Side-chain changes in a minibinder against a DUF433 protein

The target was a DUF433 domain-containing protein from Cyanophyceae: MSSLVISQHIEITSGICGGKPRIAGHRIKVQDIVIWHERMGMSPDEIIYHHPTITLADVYAALAYYHDNREEIRRQLEAGETFAKQLQGNKPSLIEKILN

The starting design was a 94-residue minibinder: MLAILEAFVERGMEIHKNVKNPDERKRRQLALLEEAIAKMSHPKVKAAMEEFYRMLAAEEDPNRQFVIAKVYLEVFQEVYEELKRRAEAAAHHN

Predicted complex (target, then binder):
């Protein structure tokens, strides 16, 4: 019986992190690693310095998953940005509704 | 009700800032909301707390949970400051 090395690091579980791919045993998603590494320019060593409960192997597995599933992860990142922008944009209306 | 709202925002902000485990953070925010809703006399503040509860309870993604809590706590902070200003202005005429 053979097993894939990357599969031991990355999990998808219904009801955890919205069913999005994450580091096994953690609430850190593949998309979080992508943001830190690809968008913020953090090295894998810097990532584990700030998140010492995960390993370099976890980080590299997340990046490998991302490069194999680029469209999926990009869609997830874009959806998260849209959600945040829409909710933050509603703040003045929510305040007015309560006060008036 | 200002005291209830002040305590809710203060405790809610502390949970948001300091509790790092997403499941524990959600659990504590929901428990705080239940307590605050039960004590809240202002109907529109209460309704907004109920909306915050419903949105947070339904959300499974930790990043979205964090955004929901951030926005609503900021809303309640601003509402608290304005209601406090109104109460202080009214007391000035006593």

The binder's fourth helix lay along a mostly hydrophobic helical stretch of the target, from Phe83 to Leu99, with binder Glu74 forming a salt bridge to target Lys91. At a second patch, binder Asp23 paired with target Arg27, and binder Asp61 with target Lys20 and Lys29. All structures and binding effects described here were computed with a model, and none was measured. Each candidate was built on the baseline, the best design up to that point, and compared with it.

1. F76M/E78S/L83I was predicted to bind better and became the baseline. All three changes lay in the fourth helix and kept their partners: position 76 grazed target Ile98, 78 rested against Ile95, and 83 against Leu99. The contacts did not explain the gain or single out a change.

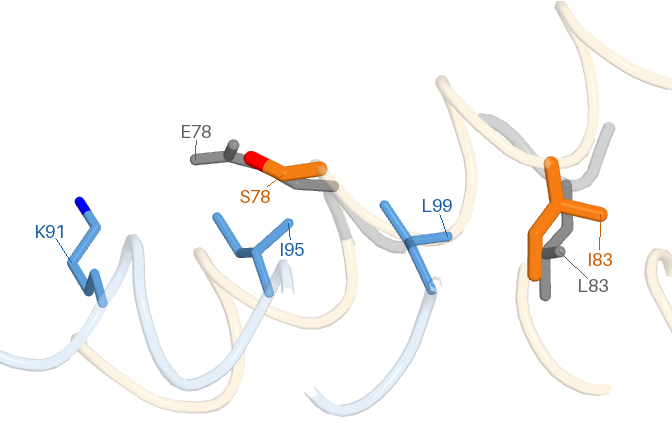
E78S and L83I near target Lys91, Ile95 and Leu99, with old side chains in gray, new ones in orange and target residues in blue. In every panel, a dashed line is a polar contact in that particular model; the discussion ignores those that don't recur across predictions.

2. K17N/S78E performed about the same in silico, and the baseline stood. Position 17, in the binder's first helix, had no lasting target contact as either residue. Glu78 lay against target Ile95 just as serine had, suggesting that this position accepted both and that E78S had contributed little earlier.

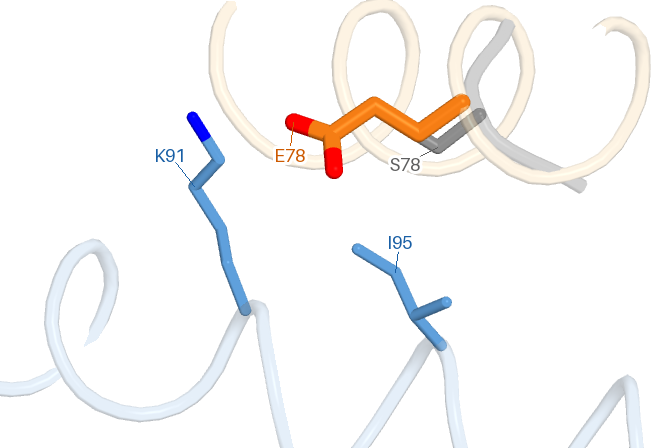
S78E beside target Lys91 and Ile95.

3. R64T/V67W/V71L was predicted to bind far worse. Along the fourth helix, Thr64 still met target Phe83, but Trp67 lost that ring and kept only Ala84, while Leu71 traded target Gln88 for Leu94. Farther away, binder Asp23 lost its salt bridge to Arg27. Larger side chains in place of the two valines may have shifted the helix.

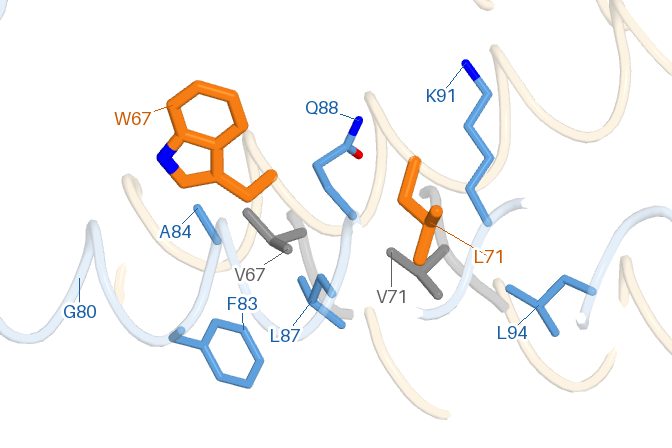
V67W and V71L against target Phe83, Ala84, Leu87, Gln88, Lys91 and Leu94.

4. V71A underperformed by a wide margin in silico. Binder Val71 had nestled among target Leu87, Gln88 and Lys91, whereas alanine lost Leu87 and only brushed the other two. This single change showed the position's importance, probably because valine's two methyl groups filled space that alanine left empty.

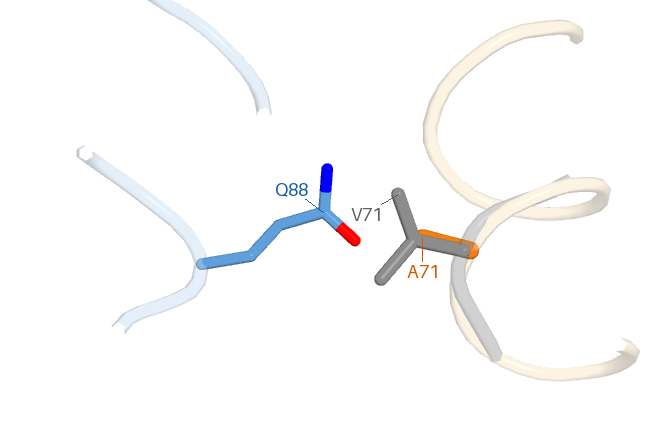
V71A near target Gln88, with the old binder laid onto the new pose.

5. E51Q/I68P was predicted to bind much worse, and the complex could not be modelled reliably. Binder Glu51, in the third helix, had made no regular target contact, but Ile68 had leaned on target Phe83 and Leu87. Proline was the likelier cause, since it lacks the backbone hydrogen-bond donor needed within a helix.

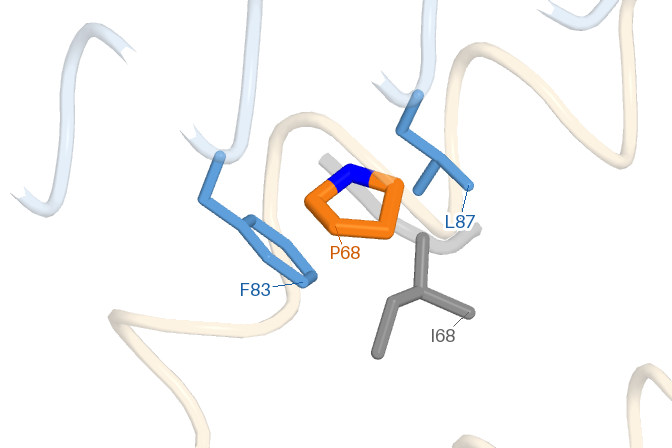
I68P near target Phe83 and Leu87, with the candidate laid onto the earlier design's pose.

6. K44E/R64Q/V79L fell far below the baseline in silico, with no dependable binding arrangement. Binder Lys44, in the third helix, had touched target Ile98 and hydrogen-bonded to the backbone of Asn100. Binder Arg64 had met Phe83, and Val79 had contacted Ile95, Ile98 and Leu99. Charge reversal near the target's chain end or crowding by leucine could have been responsible.

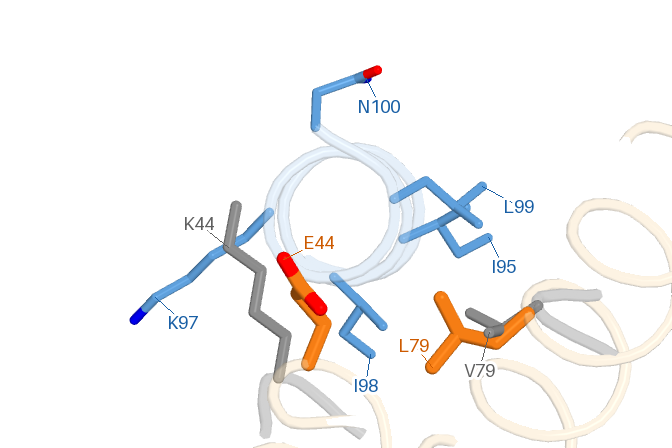
K44E and V79L near target Ile95, Ile98, Leu99 and Asn100, with the candidate laid onto the earlier design's pose.

7. D23E/R64K/E74S was predicted to bind worse. In the binder's second helix, Glu23 lost the salt bridge to target Arg27 despite keeping the charge. Lys64 retained target Phe83, and Ser74 offered Lys91 only a hydrogen bond in place of a salt bridge. Binder Asp61 also parted from target Lys20, so weaker charge pairing was a plausible explanation.

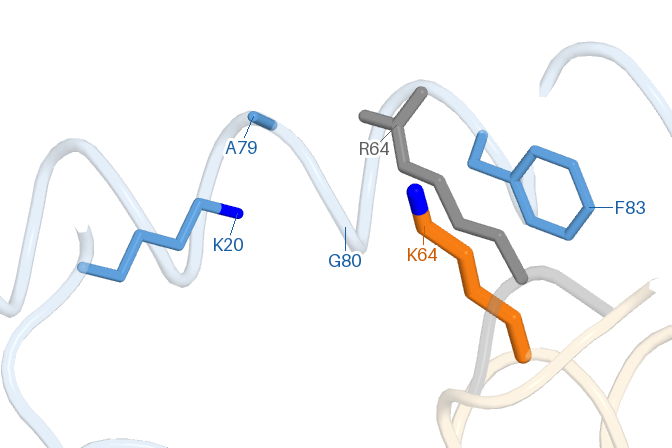
R64K near target Lys20, Ala79, Gly80 and Phe83.

8. K44L/D61T/R86M strongly underperformed in silico. Leu44 kept target Ile98 but lost the hydrogen bond to Asn100, and Met86, late in the fourth helix, lost the one to Leu99's backbone. In the loop before that helix, Thr61 gave up the salt bridges to target Lys20 and Lys29. Each change removed a polar interaction, so their shares of the loss were unclear.

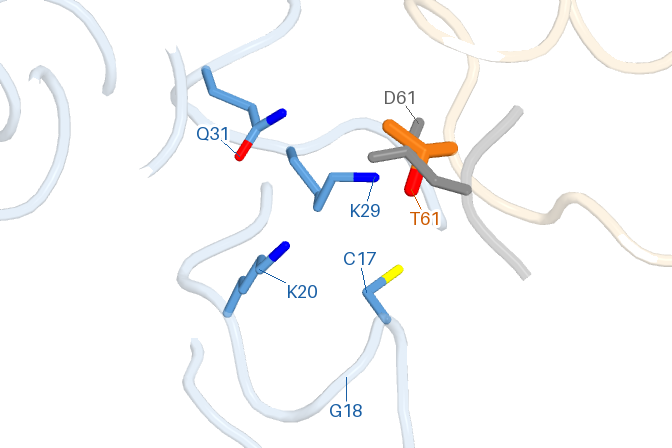
D61T near target Cys17, Lys20, Lys29 and Gln31.

9. P62D/E82W was predicted to bind better and was carried forward. At the start of the fourth helix, Pro62 had rested on target Cys17, whereas aspartate formed a salt bridge with Lys29. Trp82 met target Leu99 as glutamate had, but offered a broader nonpolar surface. Either change, or both, could have helped.

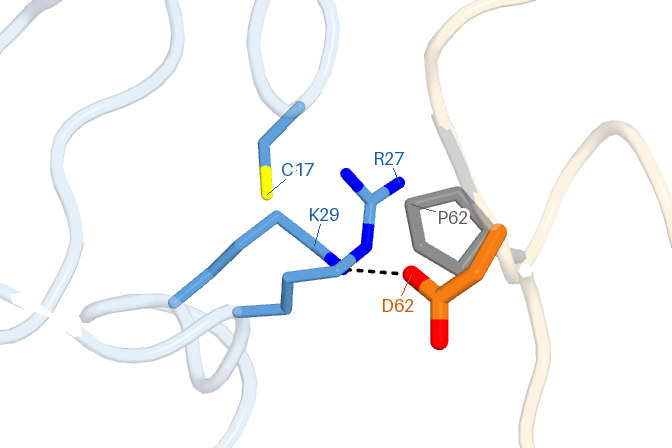
P62D near target Cys17, Arg27 and Lys29.

10. M55R/E74L underperformed in silico. Binder Met55, in the third helix, had lain against target Leu87, while arginine only skimmed Leu87 and Phe83. Leu74 still touched target Lys91 but could not pair with its charge. Both changes seemed mismatched, putting a charge beside a hydrophobic patch and a hydrocarbon beside a charge.

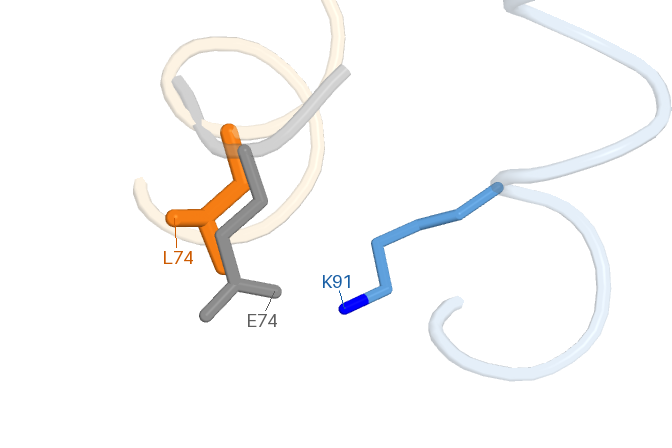
E74L beside target Lys91.

11. D62F was predicted to bind better and became the baseline. Phenylalanine gave up the salt bridge to target Lys29 and settled against Arg27, Ile28, Asp32 and Trp36. Binder Lys20 and Asn21 now reached target His50, and binder Pro22 met Trp36, although contacts to target Gly15 and Lys20 disappeared. The ring apparently filled a partly hydrophobic site and brought a neighbouring binder loop into the interface.

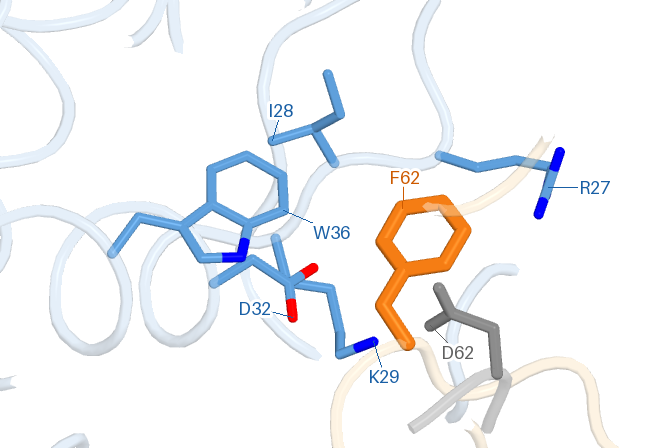
D62F among target Arg27, Ile28, Lys29, Asp32 and Trp36.

12. F62P, a return to the starting residue, was predicted to bind far worse. Proline touched only target Cys17 and Arg27. The older contacts to target Gly15 and Lys20 returned, while those from binder residues 20 to 22 to His50 and Trp36 vanished. This supported the inference that the ring sustained the new arrangement.

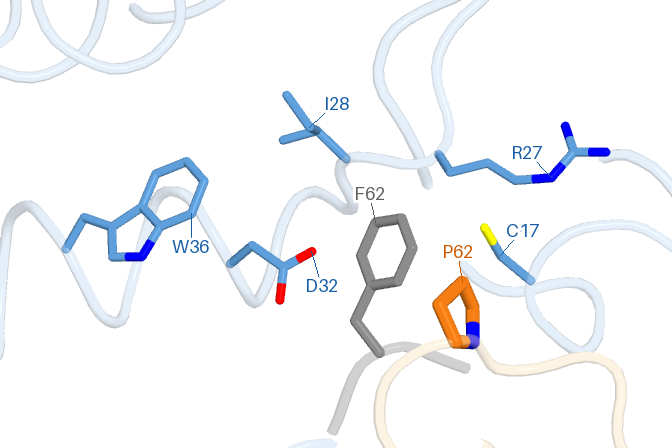
F62P near target Cys17, Arg27, Ile28, Asp32 and Trp36.

13. K44Y/D61S/E74R underperformed heavily in silico. Tyr44 lay against target Ile98 and Asn100 without lysine's hydrogen bond. Ser61 lost the salt bridge to target Lys29, and Arg74 replaced Lys91's acidic partner with a like charge. Binder Val67, Val71 and Ser78 also shed contacts, suggesting that the helix had loosened.

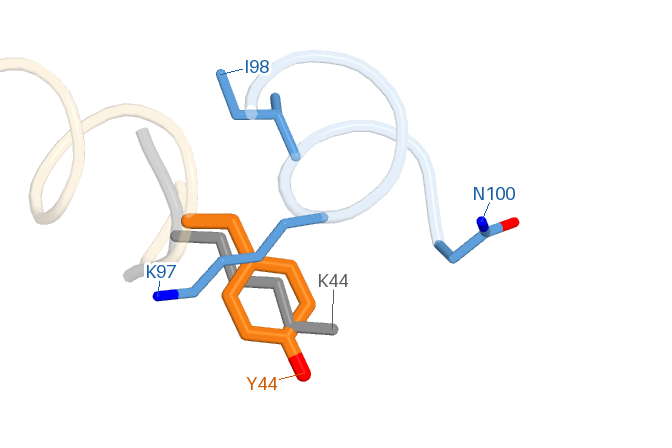
K44Y near target Lys97, Ile98 and Asn100.

14. D23E/F62H was predicted to bind much worse. Glu23 again failed to hold target Arg27, and His62 kept only Asp32 of phenylalanine's four partners. The smaller, more polar ring probably suited target Ile28 and Trp36 poorly, though this candidate did not separate the two changes.

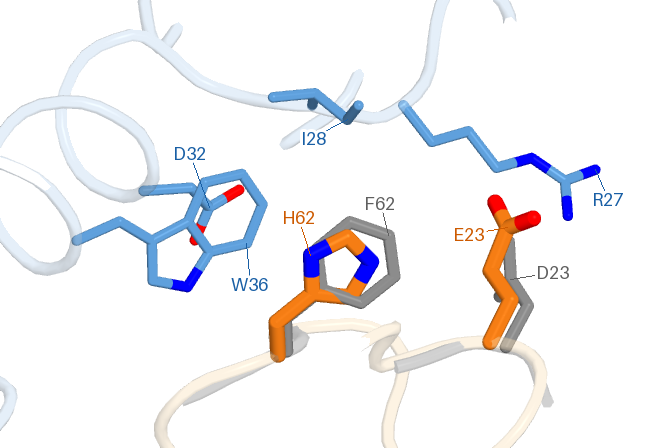
D23E and F62H near target Arg27, Ile28, Asp32 and Trp36.

15. R64V/V67M underperformed in silico. Val64 preserved the contact with target Phe83, but Met67 lost Phe83 and Leu87 and kept only Ala84. Tryptophan at 67 had been left with the same lone partner, hinting that compact valine fitted best, although position 64 had changed on both occasions.

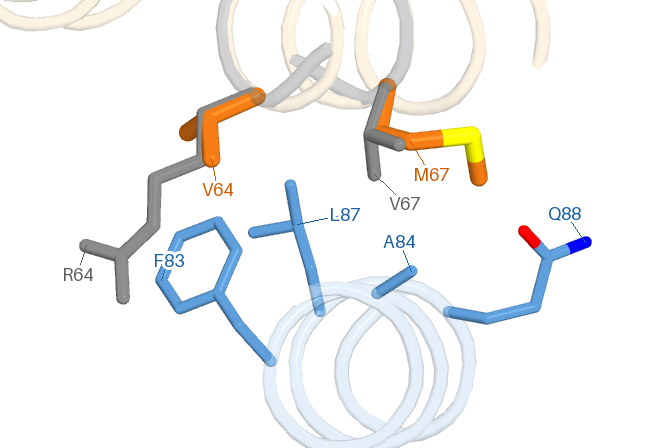
R64V and V67M against target Phe83, Ala84, Leu87 and Gln88.

16. D23E/N63F was predicted to bind about as well as the baseline and was not adopted. Binder Glu23 and Phe62 both lost touch with target Arg27. Phe63, early in the fourth helix, kept asparagine's contact with target Ile35 and added Gly80 and Ala84. Either the effects cancelled or both were small; if small, histidine would account for most of candidate 14's loss.

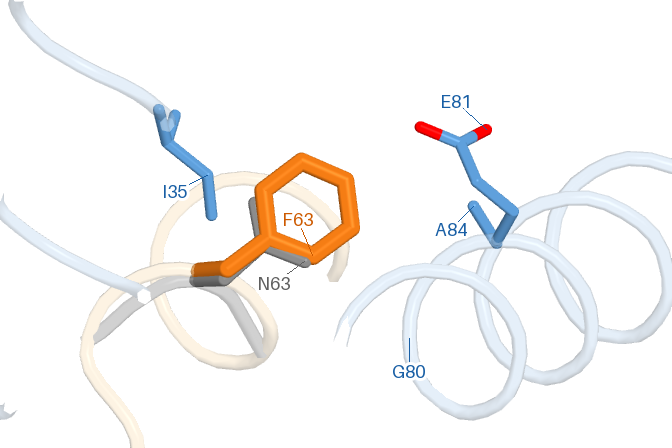
N63F near target Ile35, Gly80, Glu81 and Ala84.

The best design was candidate 11, which was predicted to bind far better than the start. It carried P62F/F76M/E78S/E82W/L83I, and its interface was modelled with confidence: MLAILEAFVERGMEIHKNVKNPDERKRRQLALLEEAIAKMSHPKVKAAMEEFYRMLAAEEDFNRQFVIAKVYLEVMQSVYEWIKRRAEAAAHHN

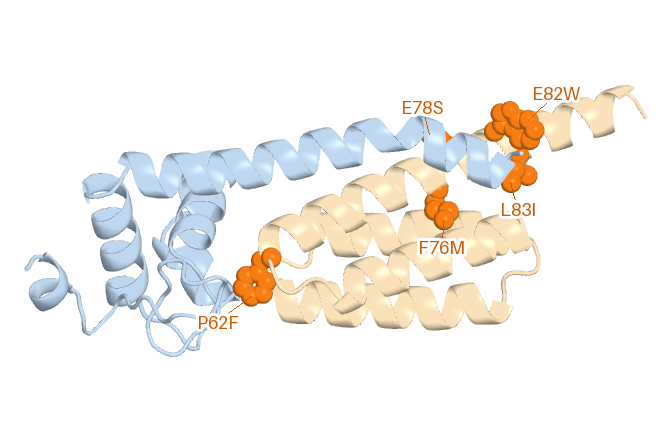
The whole final complex, with the target in pale blue, the binder in pale orange and side chains that differ from the start as orange spheres.

Overall, the predictions favored a continuous nonpolar face on the binder's fourth helix, with Val67, Ile68, Val71, Val75 and Val79 following the target from Phe83 to Ile98. The clearest preferences, each tested alone, were for valine over alanine at 71 and for phenylalanine at 62, against target Ile28 and Trp36. Tryptophan at 82 beside target Leu99 belonged to an improved candidate but was never tested alone.

Around that face, the predictions favored keeping the acidic binder residues Asp61 and Glu74 opposite target Lys29 and Lys91, and binder Lys44 at the backbone of Asn100. That evidence came from combined changes, and the case for binder Asp23 opposite Arg27 was weaker. Every candidate replacing binder Arg64 fared worse, but always with other changes, while positions 63 and 78 appeared more tolerant. The predictions argued against proline at 68, larger side chains at 67, shrinking 71, small or polar residues at 62, and removing several polar interactions at once.